User: The target is a response regulator of the LytR/AlgR family, and the binder is a nanobody.

Target sequence: MTYQQNFTFIKTDKKLIKLNFDDILFVKGLGNYVEIFVKNNKKYVYYKTLKDLIDKLPDEFMRVHNSNIVNLKNVEYIEDNHLIIGEHKITIAKSYKDCLLSSIDKLLL

Starting nanobody: DVQLVESGGGLVQPGGSLRLSCAASGFTFSTYDMGWFRQAPGKEREFIGGISWDGDTAYYAVSVKGRFTISRDNSKNTLYLQMNSLRPEDTAVYYCAAVDVGYGPVPVDDMYWGQGTLVTVSS

Where do they meet?

Reply: The site is mostly beta strands, including target K43 to Y47, with neighbouring loops. The nanobody's CDR3 pairs backbone to backbone with that stretch, while CDR1, CDR2 and the framework cover the area around target L30 to Y33. Numbering is sequential along each chain, not by an antibody scheme. All structures and effects here are computed predictions of the interface, not measurements.

User: What do V101M, P105F and V106M do together in CDR3?

Reply: Predicted binding is much weaker. Originally, V101 touches target Y47 and P105 nestles among target I10, I36, Y44 and Y46. The variant cannot be placed reliably. Phenylalanine may crowd that hydrophobic pocket, but this round cannot separate the substitutions.

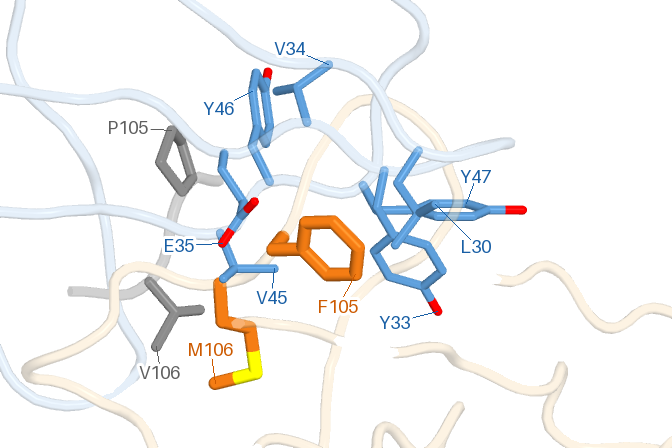
P105F and V106M overlaid on the earlier pose near target V45, Y46 and Y47, with old side chains gray, new ones orange and target residues blue. Only one of the repeated predictions is pictured each time, with dashes for its possible hydrogen bonds; the text follows the consensus of the predictions, so the two can differ.

User: What about P107Y, also in CDR3?

Reply: It is predicted to impair binding severely. The proline rests against target I17 and Y44, and with tyrosine no dependable arrangement emerges, possibly because the larger ring does not fit. The starting design remains the current lead.

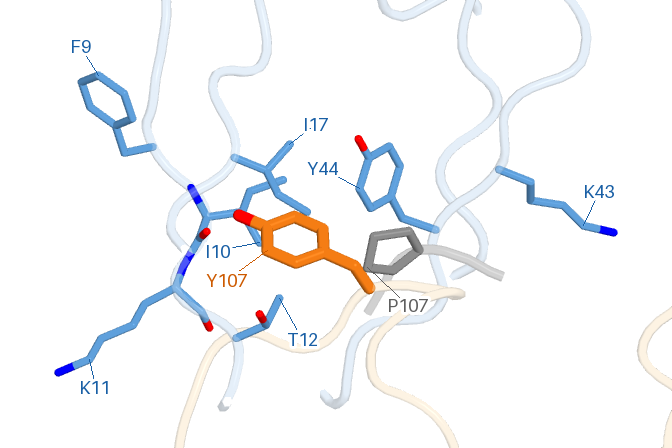
P107Y overlaid on the earlier pose near target T12, I17 and Y44.

User: And S52R in CDR2?

Reply: Predicted binding is much stronger, so this becomes the current lead. Serine has no lasting contact, whereas arginine lies against target Y47 and hydrogen-bonds to it, probably thanks to its longer reach. Binder F47, Y59 and V108 also gain contacts with target V45, L30 and Y44 respectively, although V99 leaves target Y33.

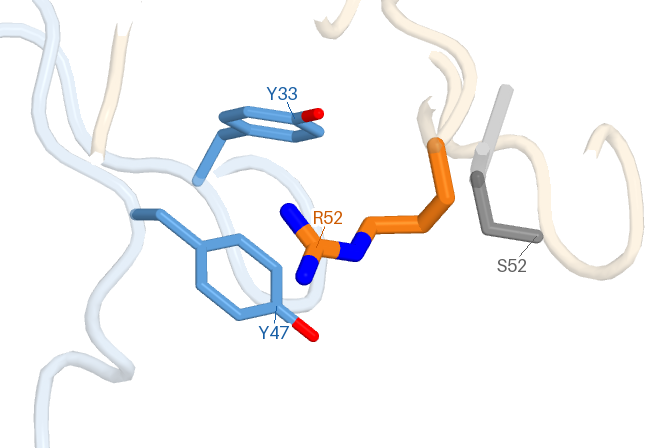
S52R beside target Y33 and Y47.

User: With R52 in place, how do D100R, P105V and D109E fare in CDR3?

Reply: The predicted effect is strongly negative. Neither aspartate has a steady target partner, while P105 occupies the hydrophobic pocket. That makes P105V a suspect, but the variant's position is uncertain and the charge reversal could also matter.

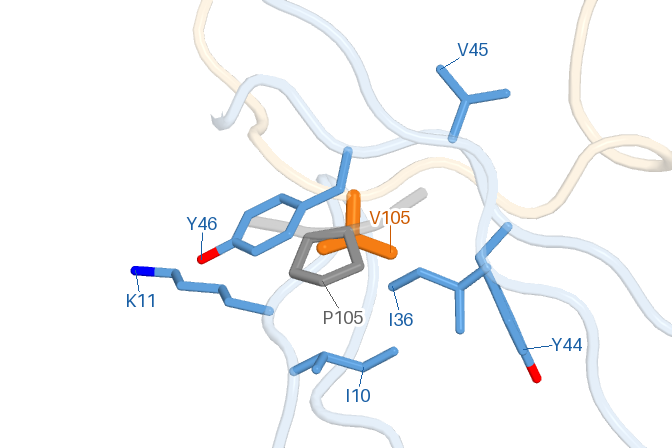
P105V among target I10, I36, Y44 and Y46.

User: What happens with I51L in CDR2?

Reply: The variant is expected to be a weaker binder. Isoleucine only grazes target Y33, and leucine makes no lasting contact. Binder D33 loses its packing against target Y33, and F47 against target V45, suggesting an indirect effect on how these side chains sit.

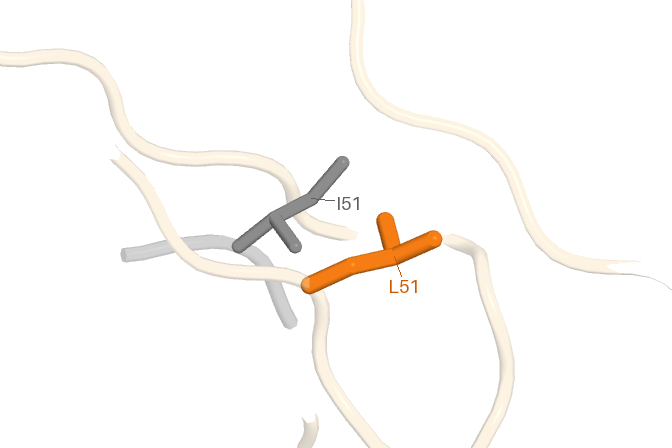
I51L, with no target residue close enough to be drawn.

User: And P105V by itself?

Reply: It is predicted to be very damaging even alone. Proline's fit against target I10, I36, Y44 and Y46 gives way to a poorly defined complex. Valine is also hydrophobic, so side-chain shape or proline's restraint on the backbone probably matters too.

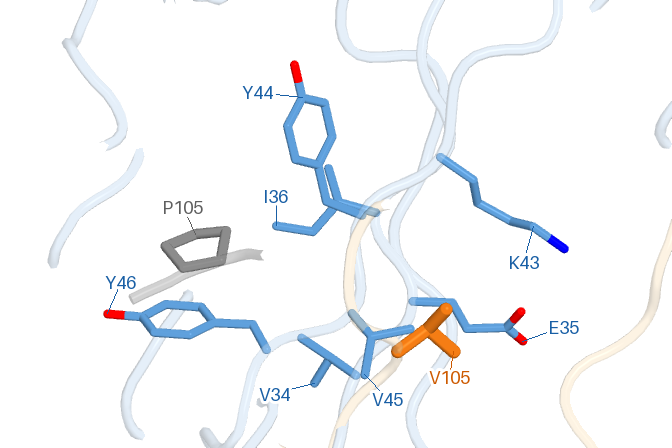
P105V overlaid on the earlier pose near target I36, Y44 and Y46.

User: How does P107V compare with the current lead?

Reply: Predicted binding is far weaker. In the current lead, P107 touches target T12, I17 and Y44, while the variant has no trustworthy placement. Valine is close to proline in size, so bulk alone seems an insufficient explanation here.

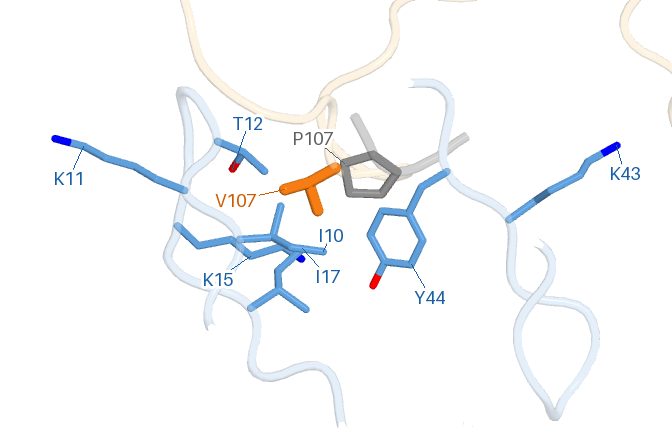
P107V overlaid on the earlier pose near target T12, I17 and Y44.

User: What about G50Y in CDR2 with V106M and P107L?

Reply: The combination is predicted to be tolerated, with binding about the same, and is not carried forward. Glycine only skims target L30 and Y33, whereas Y50 rests against them and G31, and hydrogen-bonds to the target N32 backbone. M106 keeps the backbone bond to target V45. L107 retains target Y44 but trades T12 and I17 for K42. Meanwhile, R52 loses its packing with target Y47, and Y59 its hydrogen bond to target N32, so gains and losses may cancel.

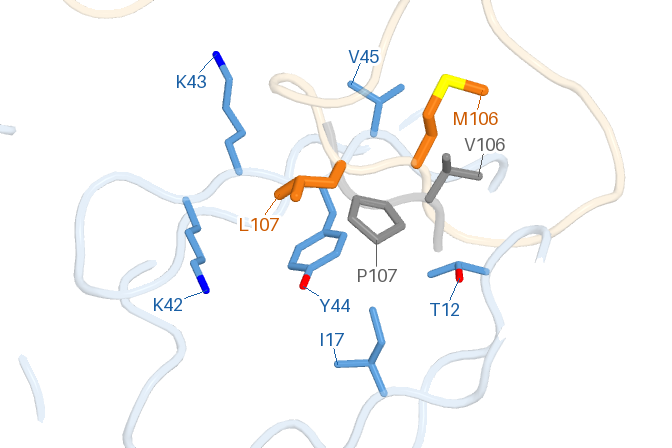
P107L and V106M near target K42, Y44 and V45.

User: And Y59F in CDR2 with P105L and V108I in CDR3?

Reply: Together they are predicted to impair binding. F59 keeps the ring contacts but lacks the hydroxyl, and the hydrogen bond to target N32 disappears. L105 preserves the pocket contacts, while I108 keeps its backbone bond to target K43 but leaves Y44. Binder E44 gains a salt bridge to target K43, apparently not enough to compensate. No single substitution can be blamed.

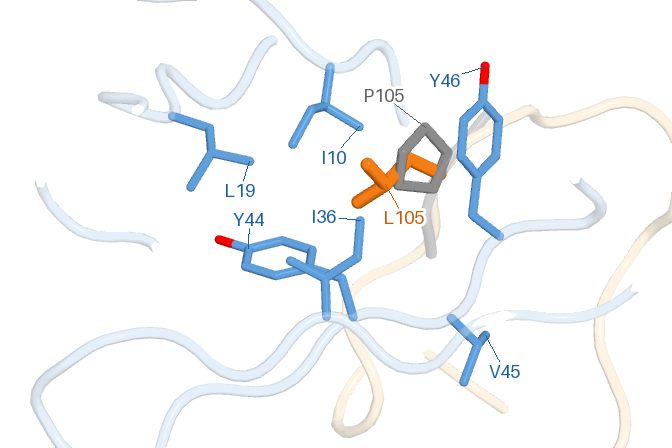
P105L among target I10, I36, Y44 and Y46.

User: What does R52W do?

Reply: This is expected to be a much weaker binder. Arginine provides both packing and a hydrogen bond at target Y47, and the tryptophan variant finds no convincing orientation. A rigid ring may be unable to imitate that flexible, polar-tipped chain.

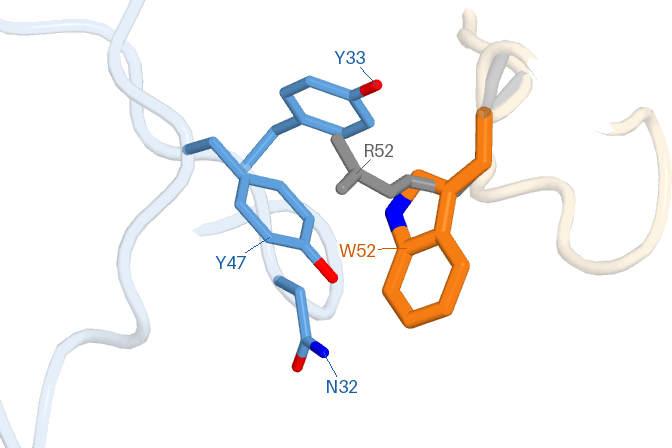
R52W overlaid on the earlier pose near target N32, Y33 and Y47.

User: And Y112L in CDR3?

Reply: Predicted binding is essentially unchanged, and the current lead stays. Tyrosine only brushes target K14 and leucine has no steady contact, which fits a peripheral position. Binder D33 loses packing against target Y33 at no apparent cost.

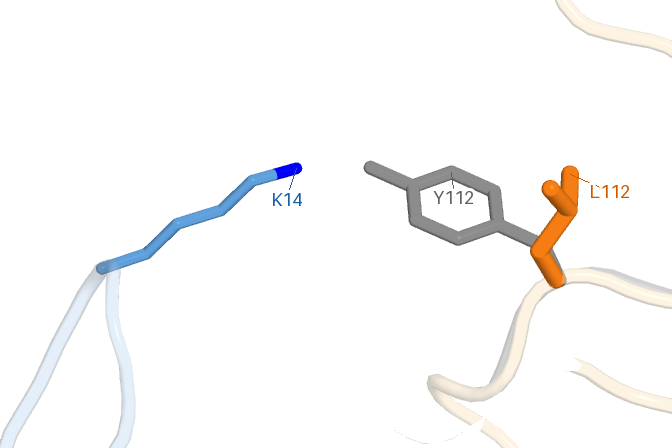
Y112L near target K14.

User: How does Y59T fare?

Reply: It is predicted to improve binding, and joins R52 in the current lead. Threonine stays against target G31 and N32, gives up the ring's packing with L30 and Y33, and hydrogen-bonds to the target L30 backbone instead of N32. That backbone bond may outweigh the lost surface.

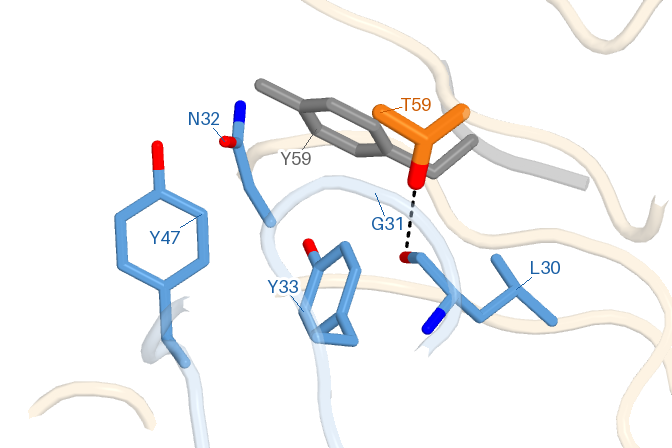
Y59T beside target L30, G31, N32 and Y33.

User: What about adding R52E, P105I and V108E?

Reply: The predicted effect is strongly negative. The replaced side chains touch target Y47, the hydrophobic pocket, and target K43 and Y44 respectively. The glutamates may be costly to bury and isoleucine may fit poorly, but without a reliable complex the cause remains open.

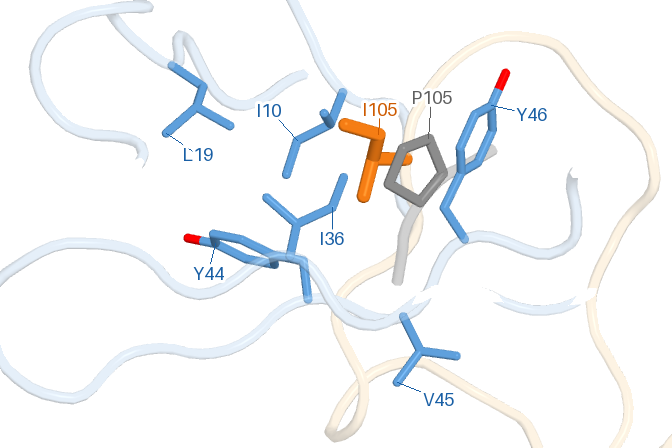
P105I among target I10, I36, Y44 and Y46.

User: And V106Y alone?

Reply: Predicted binding is much weaker. Tyrosine keeps valine's backbone bond to target V45, and adds contact with target T12 and a hydrogen bond to D13. Elsewhere, T59 shifts from target N32 to Y33, and framework A61 leaves target L30. These contacts do not readily explain so large a drop.

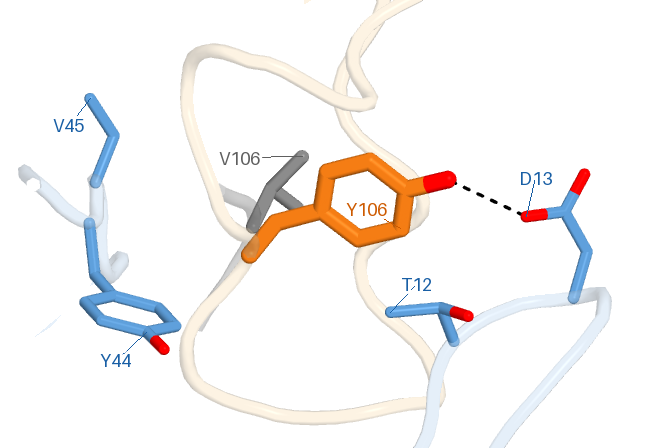
V106Y near target T12, D13 and V45.

User: What does P105R do?

Reply: It is predicted to be highly damaging. Proline lies against target I10, Y44 and Y46 in the current lead, while the variant has no well-defined placement. A long, charged side chain is probably ill suited to this largely nonpolar pocket.

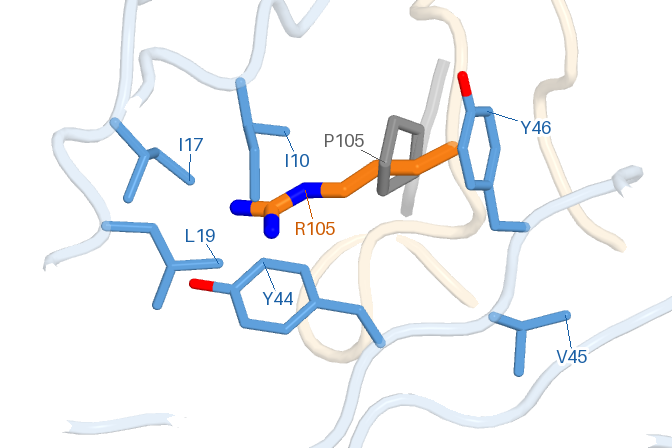
P105R overlaid on the earlier pose near target I10, Y44 and Y46.

User: How about T59R with G104L and V108A in CDR3?

Reply: This round is predicted to impair binding greatly. In the current lead, T59 bonds to the target L30 backbone, G104 skims target K11, V45 and Y46, and V108 lies against target K43 and Y44. The new contacts are uncertain. Crowding, reduced loop flexibility or lost packing could each contribute.

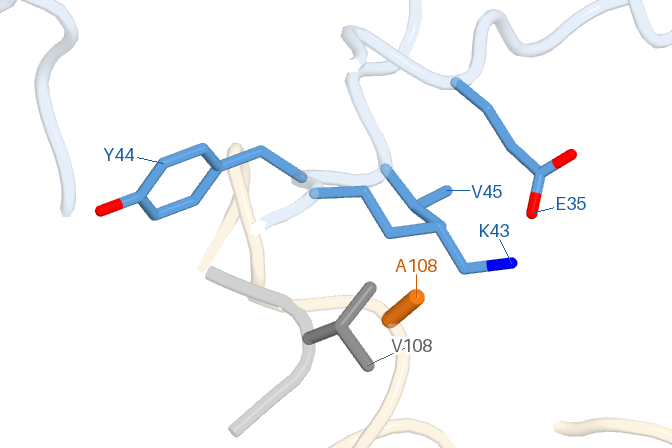
V108A near target K43, Y44 and V45.

User: And I51Y with Y103N and G104F?

Reply: The variant is expected to be a far weaker binder. Y51, like isoleucine, hardly reaches target Y33. N103 loses target K11 but hydrogen-bonds to D13, and F104 presses against target V45, Y46 and Y47. However, P105 loses target Y44 and M111 loses target V45, so the added contacts may come at the expense of CDR3's overall fit.

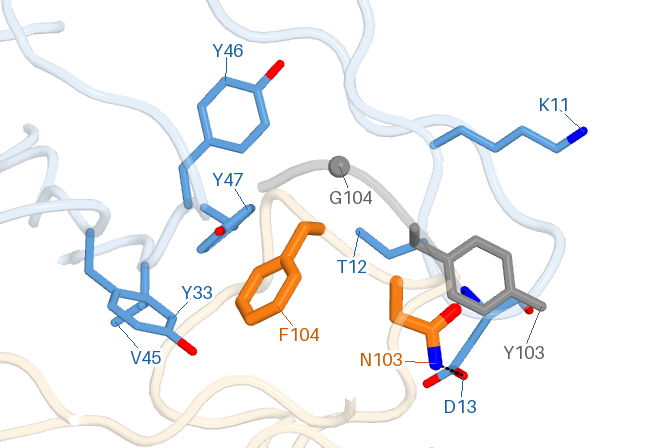
G104F and Y103N near target D13, V45, Y46 and Y47.

User: What about T59Y with V99F and V106Y in CDR3?

Reply: Predicted binding is stronger, making this the current lead. Y59 replaces threonine's backbone bond with hydrogen bonds to target N32 and Y47. F99 reaches target Y33 and V45, where valine has no steady contact, and Y106 again meets target T12 and D13. Binder D110 gains a backbone hydrogen bond to target K14 and a salt bridge with K15.

Taken singly, the predictions prefer threonine at 59 and valine at 106. F99 may alter those preferences by filling a hydrophobic gap, but it is never tested alone, so the credit belongs to the combination.

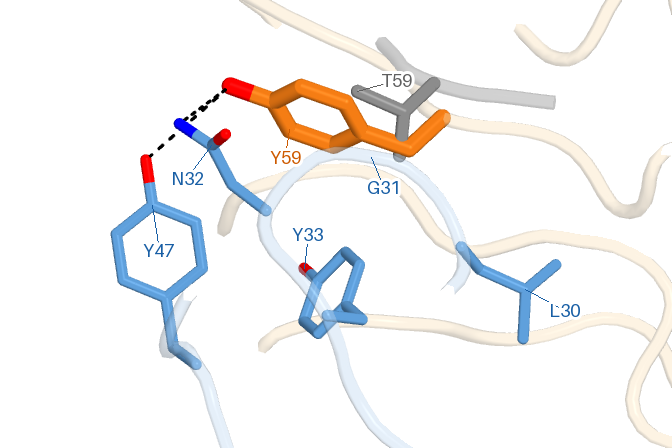
T59Y beside target G31, N32, Y33 and Y47.

User: Which design ranks best overall?

Reply: The one carrying S52R, V99F and V106Y, with position 59 back at tyrosine. Its predicted binding is much stronger than the start's, and its interface is modelled with confidence.

Final nanobody: DVQLVESGGGLVQPGGSLRLSCAASGFTFSTYDMGWFRQAPGKEREFIGGIRWDGDTAYYAVSVKGRFTISRDNSKNTLYLQMNSLRPEDTAVYYCAAFDVGYGPYPVDDMYWGQGTLVTVSS

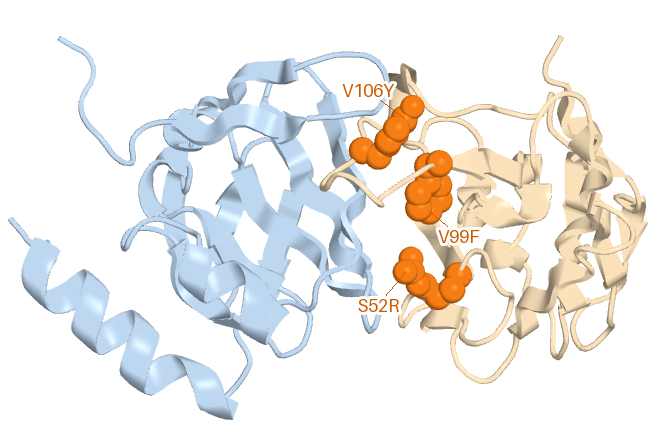
The final complex, with the target pale blue, the binder pale orange and side chains that differ from the start as orange spheres.

User: What does this target want from a binder?

Reply: The predictions favor a CDR3 whose backbone at 106 and 108 pairs with target V45 and K43, with proline at 105 in the pocket formed by target I10, I36, Y44 and Y46. They also favor proline at 107, against target Y44. Leucine can occupy either proline's position, but appears only in combinations, with predicted binding weaker in the case of 105 and unchanged for 107.

Around target L30, Y33 and Y47, they favor a long, hydrogen-bonding arginine at 52, isoleucine at 51 and a hydroxyl-bearing threonine or tyrosine at 59, with framework F47 supplying hydrophobic contact. Aromatic F99 and Y106 are favored as a set with Y59.

They argue against valine or arginine at 105, valine or tyrosine at 107, tryptophan at 52, leucine at 51 and V106Y on its own. Large replacements for G104 also look risky, though that evidence comes only from combinations. Added contacts do not guarantee stronger predicted binding, so each substitution needs judging across the whole interface.